# Side-chain changes in a minibinder against a Paenibacillus HTH merR-type domain-containing protein

The target was an HTH merR-type domain-containing protein from Paenibacillus.

Target sequence: MLSYILDGAASLLGLTPLELKQYLQDGDSIRHIAEHQGFSAAQFSEQLLEHISMTLKEAQTSGQITQRRHEDDLQLARQQIERLVDIHEDQEF

Starting minibinder sequence: SKFVKKLIEERKEKAESKAEQLPDEEKREEALYHAEQIAEFLDFLADVHPEKAGKIIEEMFEEFYEKFFGN

In silico complex, binder last:
């Protein structure tokens, strides 16, 4: 699941996954990178989640995963995207 | 840090050991997969924000135990 999220996020930002990881290691955030390139954080998260959802739907339709696995993966993806987009942002709520 | 990554591995192994106790094969495989996904996410987070990774390890594995072993 994580690899799909990182590949999708990097693609939307015009980066390789390695470049994205490097920006994050340097203290930047996906929110900041996306906003600098003209995305809102909400728009970016929505597009990324939709991409993952379509990938999982295709996998289920082709019989690669079950409906339960698809549902579990989508829940994991939503949680992971939320935690990743605001990494290095001060979210103390 | 090496400490955070070691802790992630220990929590993963504990979760996998608990998942192996599930009698239903489908549920057992789902739990093993979920533990692996949690560990992969935390390992990545430890590379980019080790302090945050350390703070959420217990929460993420507690969510695992609640999902597969909670009442």

All structures and effects on binding were computed, not measured, and reflect how a structure prediction model judged the interface.

## The end of helix 2 and the contacts around target Arg83

Variant 1 combined D47E, near the end of binder helix 2, with H49N in the following loop. Predicted binding was about the same as for the starting design, which remained the template. Glu47 kept the salt bridge to target Lys21 but lacked the backbone hydrogen bond that Asp47 made to target Gln25. Like the histidine it replaced, Asn49 lay against target Ile87 and His88. It added a hydrogen bond to His88, while binder Val48 lost its own bond to that residue and its contact with target Gln25. The gain and losses may have offset each other.

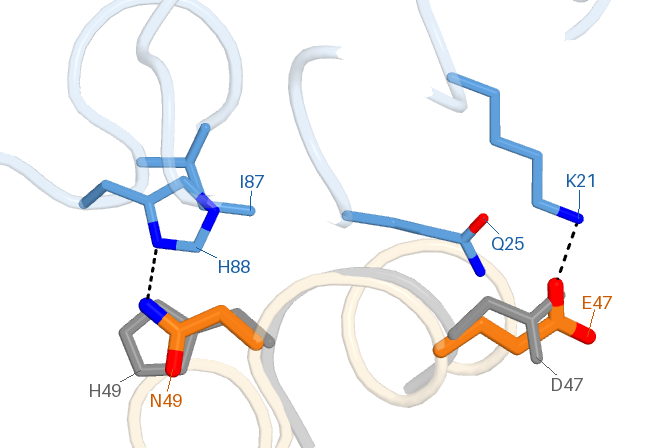
H49N and D47E beside target Lys21, Gln25, Ile87 and His88, with old side chains in gray, new ones in orange and target residues in blue. Here and below, any dashes link polar atoms that lie close in one sampled model; the text goes by what most predictions agree on, which may be fewer bonds.

Variant 2, with E40S in helix 2 and E63V in helix 3, was predicted to diminish binding and was set aside. Binder position 40 only grazed target Leu2 with either side chain. Glu63 had brushed target Gln79 and Arg83, whereas Val63 reached only Gln79. Removing a negative charge near Arg83 may have mattered, but such marginal contacts did not clearly explain the decline.

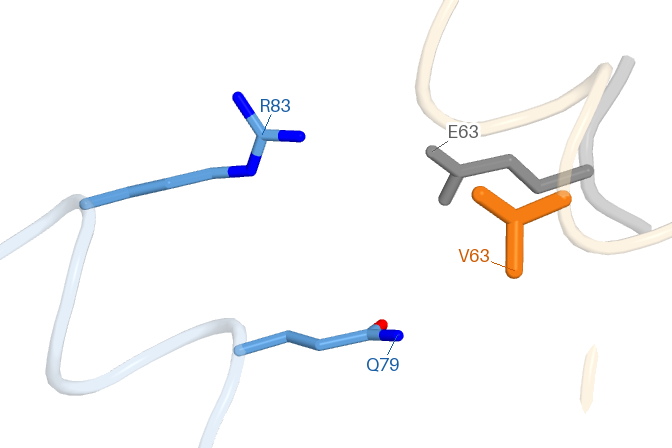
E63V with target Gln79 and Arg83.

Variant 3 carried K52D in helix 3, and computed binding was essentially unchanged. Lys52 had been at the fringe of target Arg83, and Asp52 lay near target Asp90. The reversal thus traded one like-charged neighbor for another, perhaps explaining its neutrality. It was not kept.

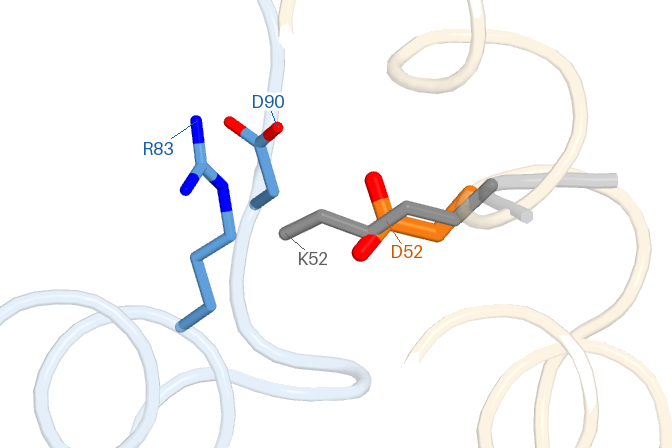
K52D with target Arg83 and Asp90.

In variant 4, E26T in helix 2 and I56V in helix 3 left expected affinity about level, so the template stood. Thr26 rested against target Arg68, which Glu26 had only skimmed, and Val56 remained as peripheral to target Arg83 as Ile56 had been. The closer contact at position 26 brought no evident benefit in this pairing.

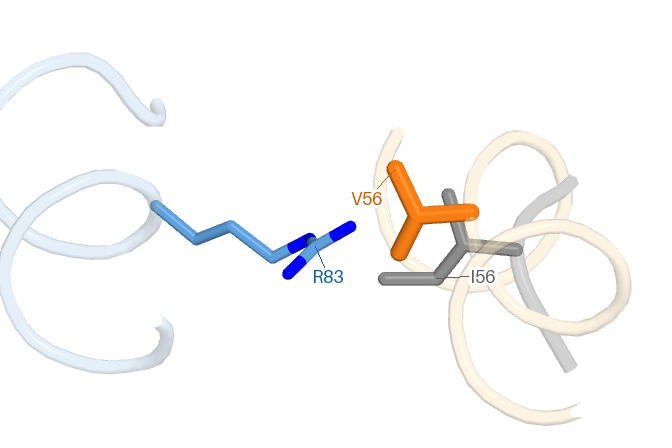
I56V with target Arg83.

Variant 5 made two changes in helix 3, I56M and E59Y, and was predicted to improve binding. The longer, flexible Met56 packed against target Arg83, whose side chain offers a nonpolar stem as well as a charged tip. Tyr59 gave up the salt bridge from Glu59 to that arginine and made only slight contact. Elsewhere, binder Glu26 gained a salt bridge to target Arg68, and binder His34 gained packing and a hydrogen bond with target Asp72. These additions plausibly outweighed the lost bridge, although neither change could be credited alone. This variant became the template.

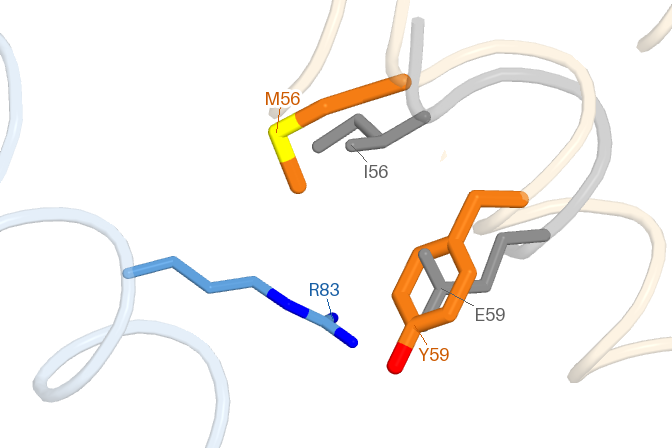
I56M and E59Y with target Arg83.

## The nonpolar patch and the charged contacts

For variant 6, which paired F41Y with F44A in helix 2, predicted binding was far weaker, and the changes were discarded. In the template, Phe41 lay against target Gln80 and Arg83, and Phe44 sat among target Leu2, Leu6, Lys21, Leu24 and Leu84. The variant could not be placed reliably on the target. Alanine would leave this leucine-rich patch largely unfilled, a likely cause, though the added hydroxyl at position 41 may also have contributed.

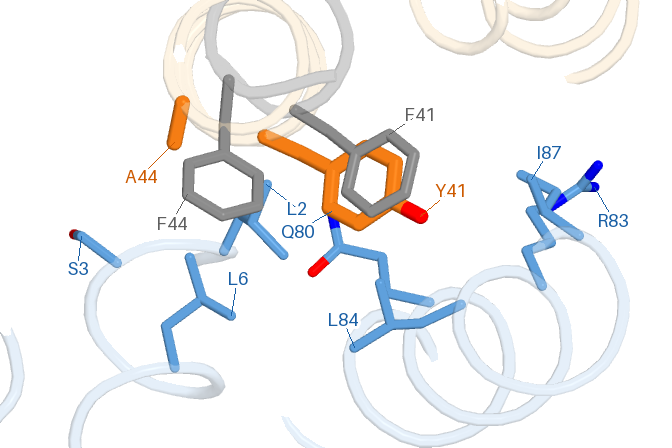
F44A and F41Y with target Leu2, Ser3, Leu6, Gln80, Arg83, Leu84 and Ile87.

Variant 7 introduced K27R in helix 2 and E63D in helix 3, and was expected to reduce affinity. Lys27 had been close to the like charge of target Arg68, while Arg27 made no consistent target contact. In the current template Glu63 formed a salt bridge with target Arg83, which the shorter Asp63 scarcely reached. Binder His34 also lost its contacts with target Asp72, and binder Gln37 its hydrogen bond to the backbone of target Met1. These losses probably exceeded any relief of repulsion, and the template was retained.

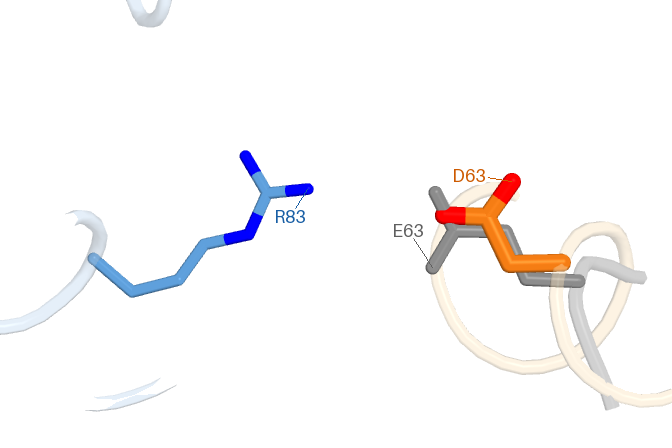
E63D with target Arg83.

Variant 8, the single helix 2 change E30R, had little effect on predicted binding and was not adopted. Glu30 had formed a salt bridge with target Arg68 while lying near the like charge of target Asp72. Arg30 reversed the arrangement, bridging to Asp72 and lying against Arg68, so either charge met both attraction and repulsion. Binder Glu26 lost its bridge to Arg68, and binder Glu40 gained contact with target Leu2.

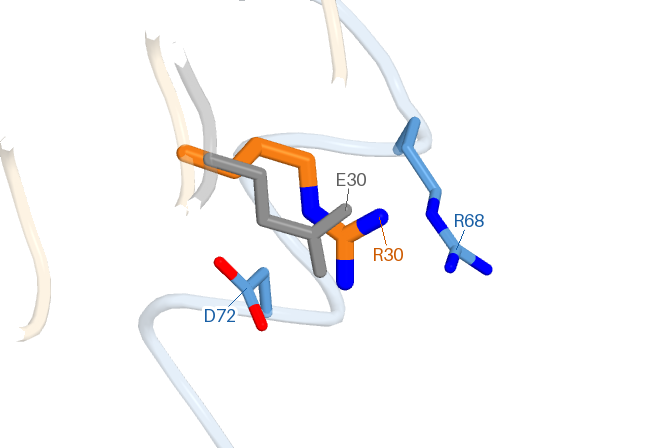
E30R with target Arg68 and Asp72.

With E30Y and E63D in variant 9, computed binding went down, and neither change was kept. Tyr30 lay against target Arg69 and Asp72 and hydrogen-bonded to target Asp73 and the Asp72 backbone. However, the salt bridges from binder positions 26 and 30 to target Arg68 disappeared, as did the hydrogen bond from binder His34 to Asp72 and the packing of binder Tyr33 against Asp73. Asp63 kept the bridge to target Arg83 this time, so loss of that bridge could not explain both E63D results.

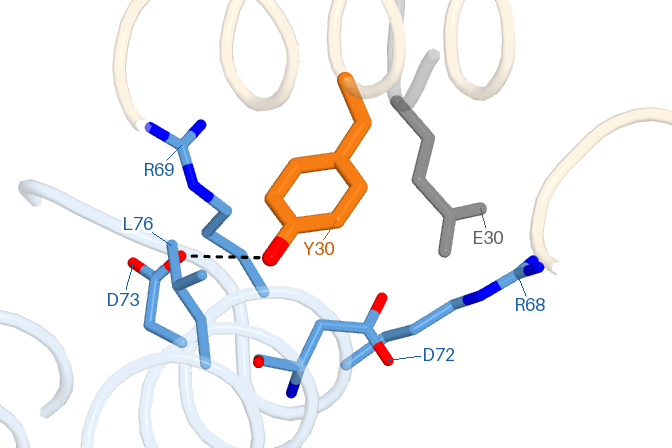
E30Y with target Arg68, Arg69, Asp72, Asp73 and Leu76.

Variant 10 combined E26L and F44H in helix 2 and was predicted to impair binding severely. No dependable bound structure emerged, and the template stayed in place. Leucine could not replace the salt bridge from Glu26 to target Arg68, and histidine offered the target's leucine patch a smaller, more polar ring than Phe44. Because position 26 had tolerated threonine earlier, and both variants lacking Phe44 fared very poorly, F44H was the likelier cause.

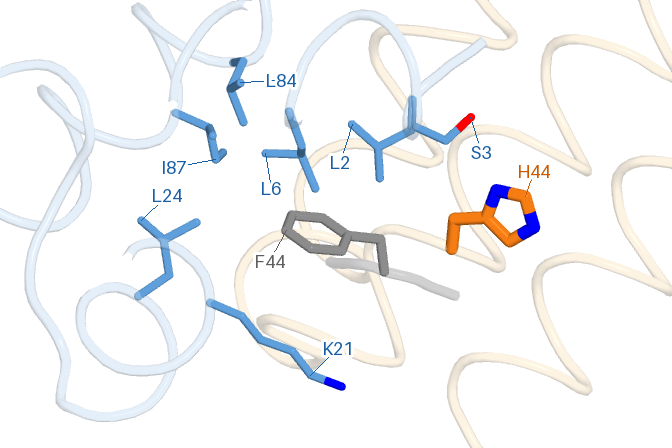
F44H with target Leu2, Ser3, Leu6, Lys21, Leu24, Leu84 and Ile87.

## The binder loop and the surface around target Asp72

Variant 11 carried the loop change H49N alone, and predicted binding was weaker. Asn49 hydrogen-bonded to target His88 and the backbone of target Ile87, but no longer packed against Ile87 as His49 had. Binder Phe44 and Lys52 gained contact with Ile87, while binder His34 lost its hold on target Asp72 and binder Val48 its contact with target Gln25. The extra hydrogen bonds apparently did not compensate, and the change was dropped. H49N had been neutral alongside D47E in the starting design, so its cost seemed to depend on context.

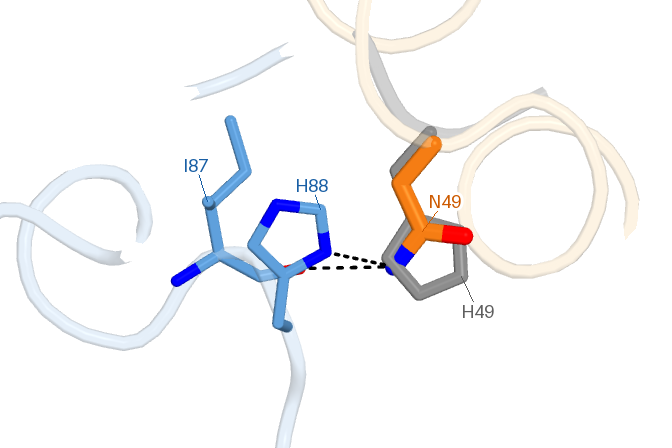
H49N with target Ile87 and His88.

Variant 12, with E30V in helix 2 and Y59R in helix 3, was expected to leave affinity much as it was. Val30 lay against target Arg69 and Asp72, shedding both the attraction and the repulsion of the glutamate, and Arg59 reached target Phe93. Binder Asp24 gained a salt bridge to target Arg68, and binder Glu26 a hydrogen bond to target Thr66. Against this, binder His34 lost its hydrogen bond to Asp72 and binder Phe44 its contact with target Leu84. The exchange appeared even, and the template was unchanged.

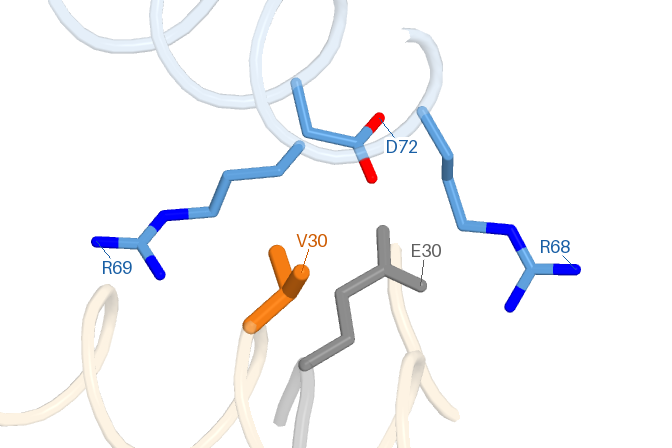
E30V with target Arg68, Arg69 and Asp72.

In variant 13, the helix 2 changes E30R and H34W were predicted to boost binding. Arg30 again bridged to target Asp72 beside target Arg68. Whereas His34 had engaged only Asp72, the larger indole of Trp34 spread across target Asp72, Gln75 and Leu76. Binder Tyr33 also gained contact with Leu76, and binder Lys67 a hydrogen bond to Gln75. Since E30R alone had been neutral on the same template, the gain pointed to the broader packing of Trp34, possibly helped by Arg30. Both changes entered the template.

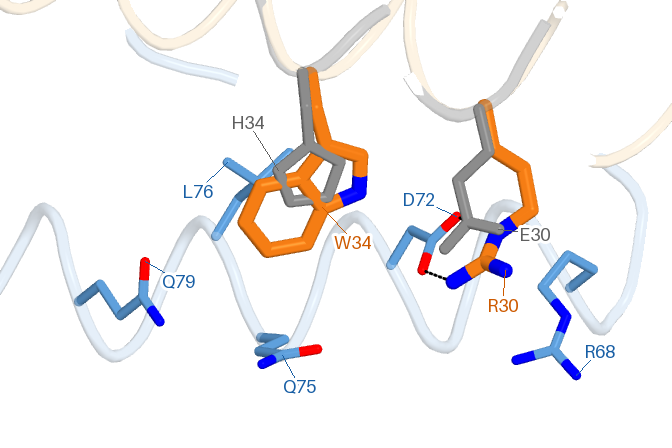
H34W and E30R with target Arg68, Asp72, Gln75, Leu76 and Gln79.

## The edge around target Lys21 and Ile87

Variant 14 made the change L45Y, late in helix 2, and was expected to enhance affinity. Tyr45 lay against target Ile87, as Leu45 had. Binder Tyr59 settled onto target Arg83, while binder Lys52 lost a hydrogen bond to the backbone of target Asp86. The aromatic ring may have covered Ile87 more fully, although the contacts did not establish a reason. This variant became the template.

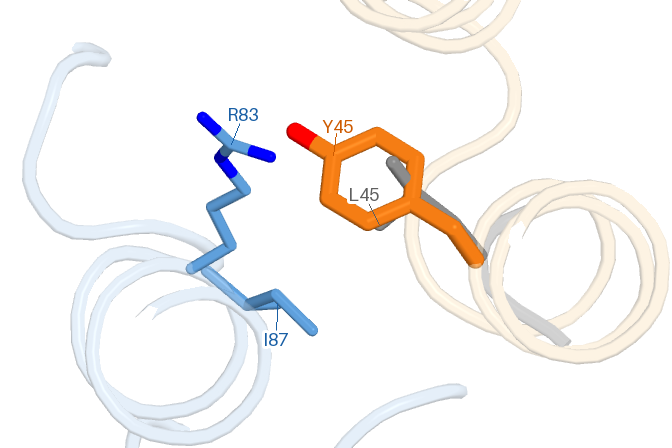
L45Y with target Arg83 and Ile87.

With D47E alone in variant 15, computed binding held roughly steady. As in variant 1, Glu47 preserved the packing and salt bridge with target Lys21 and lost the backbone hydrogen bond to target Gln25. Binder Phe41 gained contact with target Leu84, and binder Lys55 and Tyr59 with target Phe93, without evident benefit. Either acid seemed adequate, and Asp47 was retained.

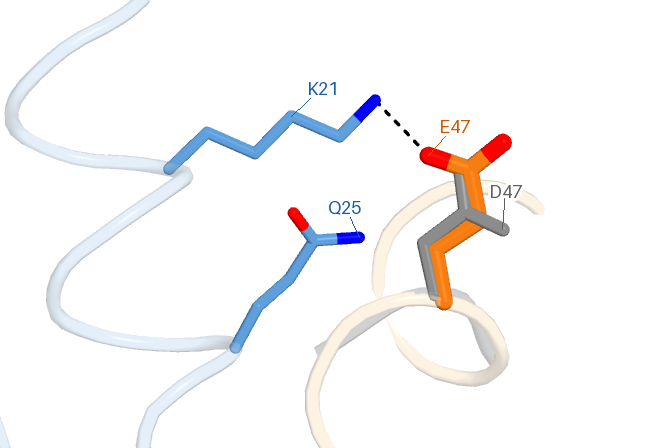
D47E with target Lys21 and Gln25.

Variant 16 paired W34Y in helix 2 with H49Y in the loop, and computed binding fell sharply. In the template, Trp34 hydrogen-bonded to target Asp72 and covered it along with Gln75, Leu76 and Gln79. Tyr34 kept only the Leu76 packing and made a hydrogen bond to Gln79. Tyr49 lost the hydrogen bond from His49 to target His88 but extended to target Leu24 and Glu89, bonding to their backbones. Among other shifts, binder Gln37 lost its bond to target Met1, and binder Phe44 its contact with target Lys21. Reduced coverage at position 34, added bulk at position 49, or both could have been responsible. Neither change was kept.

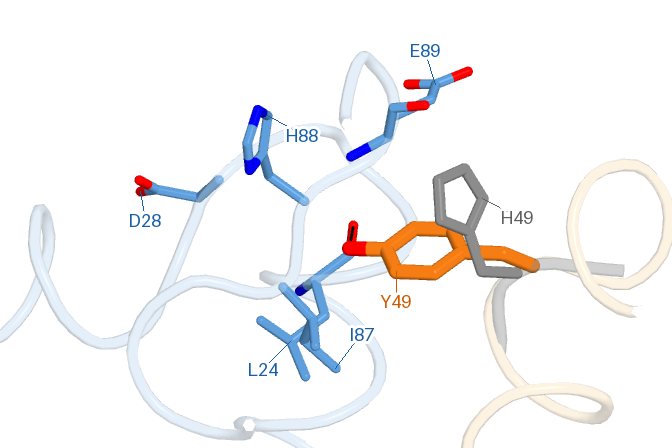
H49Y with target Leu24, Asp28, Ile87, His88 and Glu89, with the old binder superimposed on the new pose.

## The complete interface

Variant 14 was the best design overall, carrying E30R, H34W, L45Y, I56M and E59Y. Its predicted binding was far stronger than that of the starting design, and its interface was modelled with confidence.

Final minibinder sequence: SKFVKKLIEERKEKAESKAEQLPDEEKRERALYWAEQIAEFLDFYADVHPEKAGKMIEYMFEEFYEKFFGN

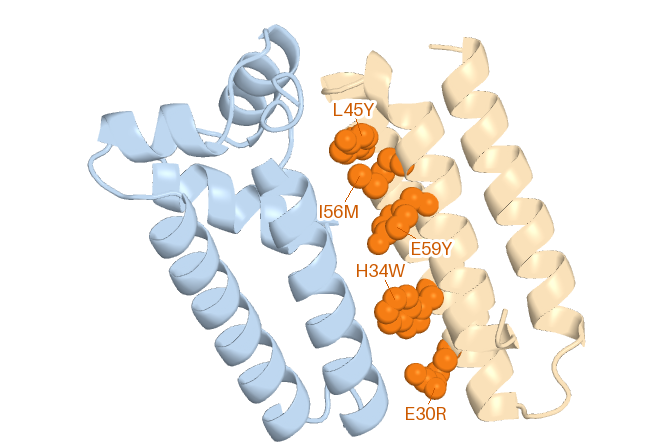
The final complex, with the target in pale blue, the binder in pale orange and side chains that differ from the start as orange spheres.

The predictions favored an aromatic-rich face on binder helix 2. This placed Phe44 in the target's leucine patch, Trp34 across the target helix from Asp72 to Gln79, and Tyr45 against target Ile87, with Tyr33 and Phe41 also in contact. From helix 3, they favored surrounding target Arg83 with Met56, Tyr59, Met60 and the charge of Glu63. Polar support came from Gln37 at the backbone of target Met1, either acid at position 47 opposite target Lys21, and His49 beside target Ile87 and His88. Binder position 30 tolerated either charge or, in one pairing, valine, and position 52 tolerated charge reversal.

The predictions argued against a small or polar residue at binder position 44, replacing Glu63, and exchanging Trp34 and His49 for tyrosines, although all of this evidence came from paired changes. Asparagine alone at position 49 was also disfavored. Overall, predicted gains accompanied broader packing on target residues already within reach, whereas extra hydrogen bonds did not reliably help.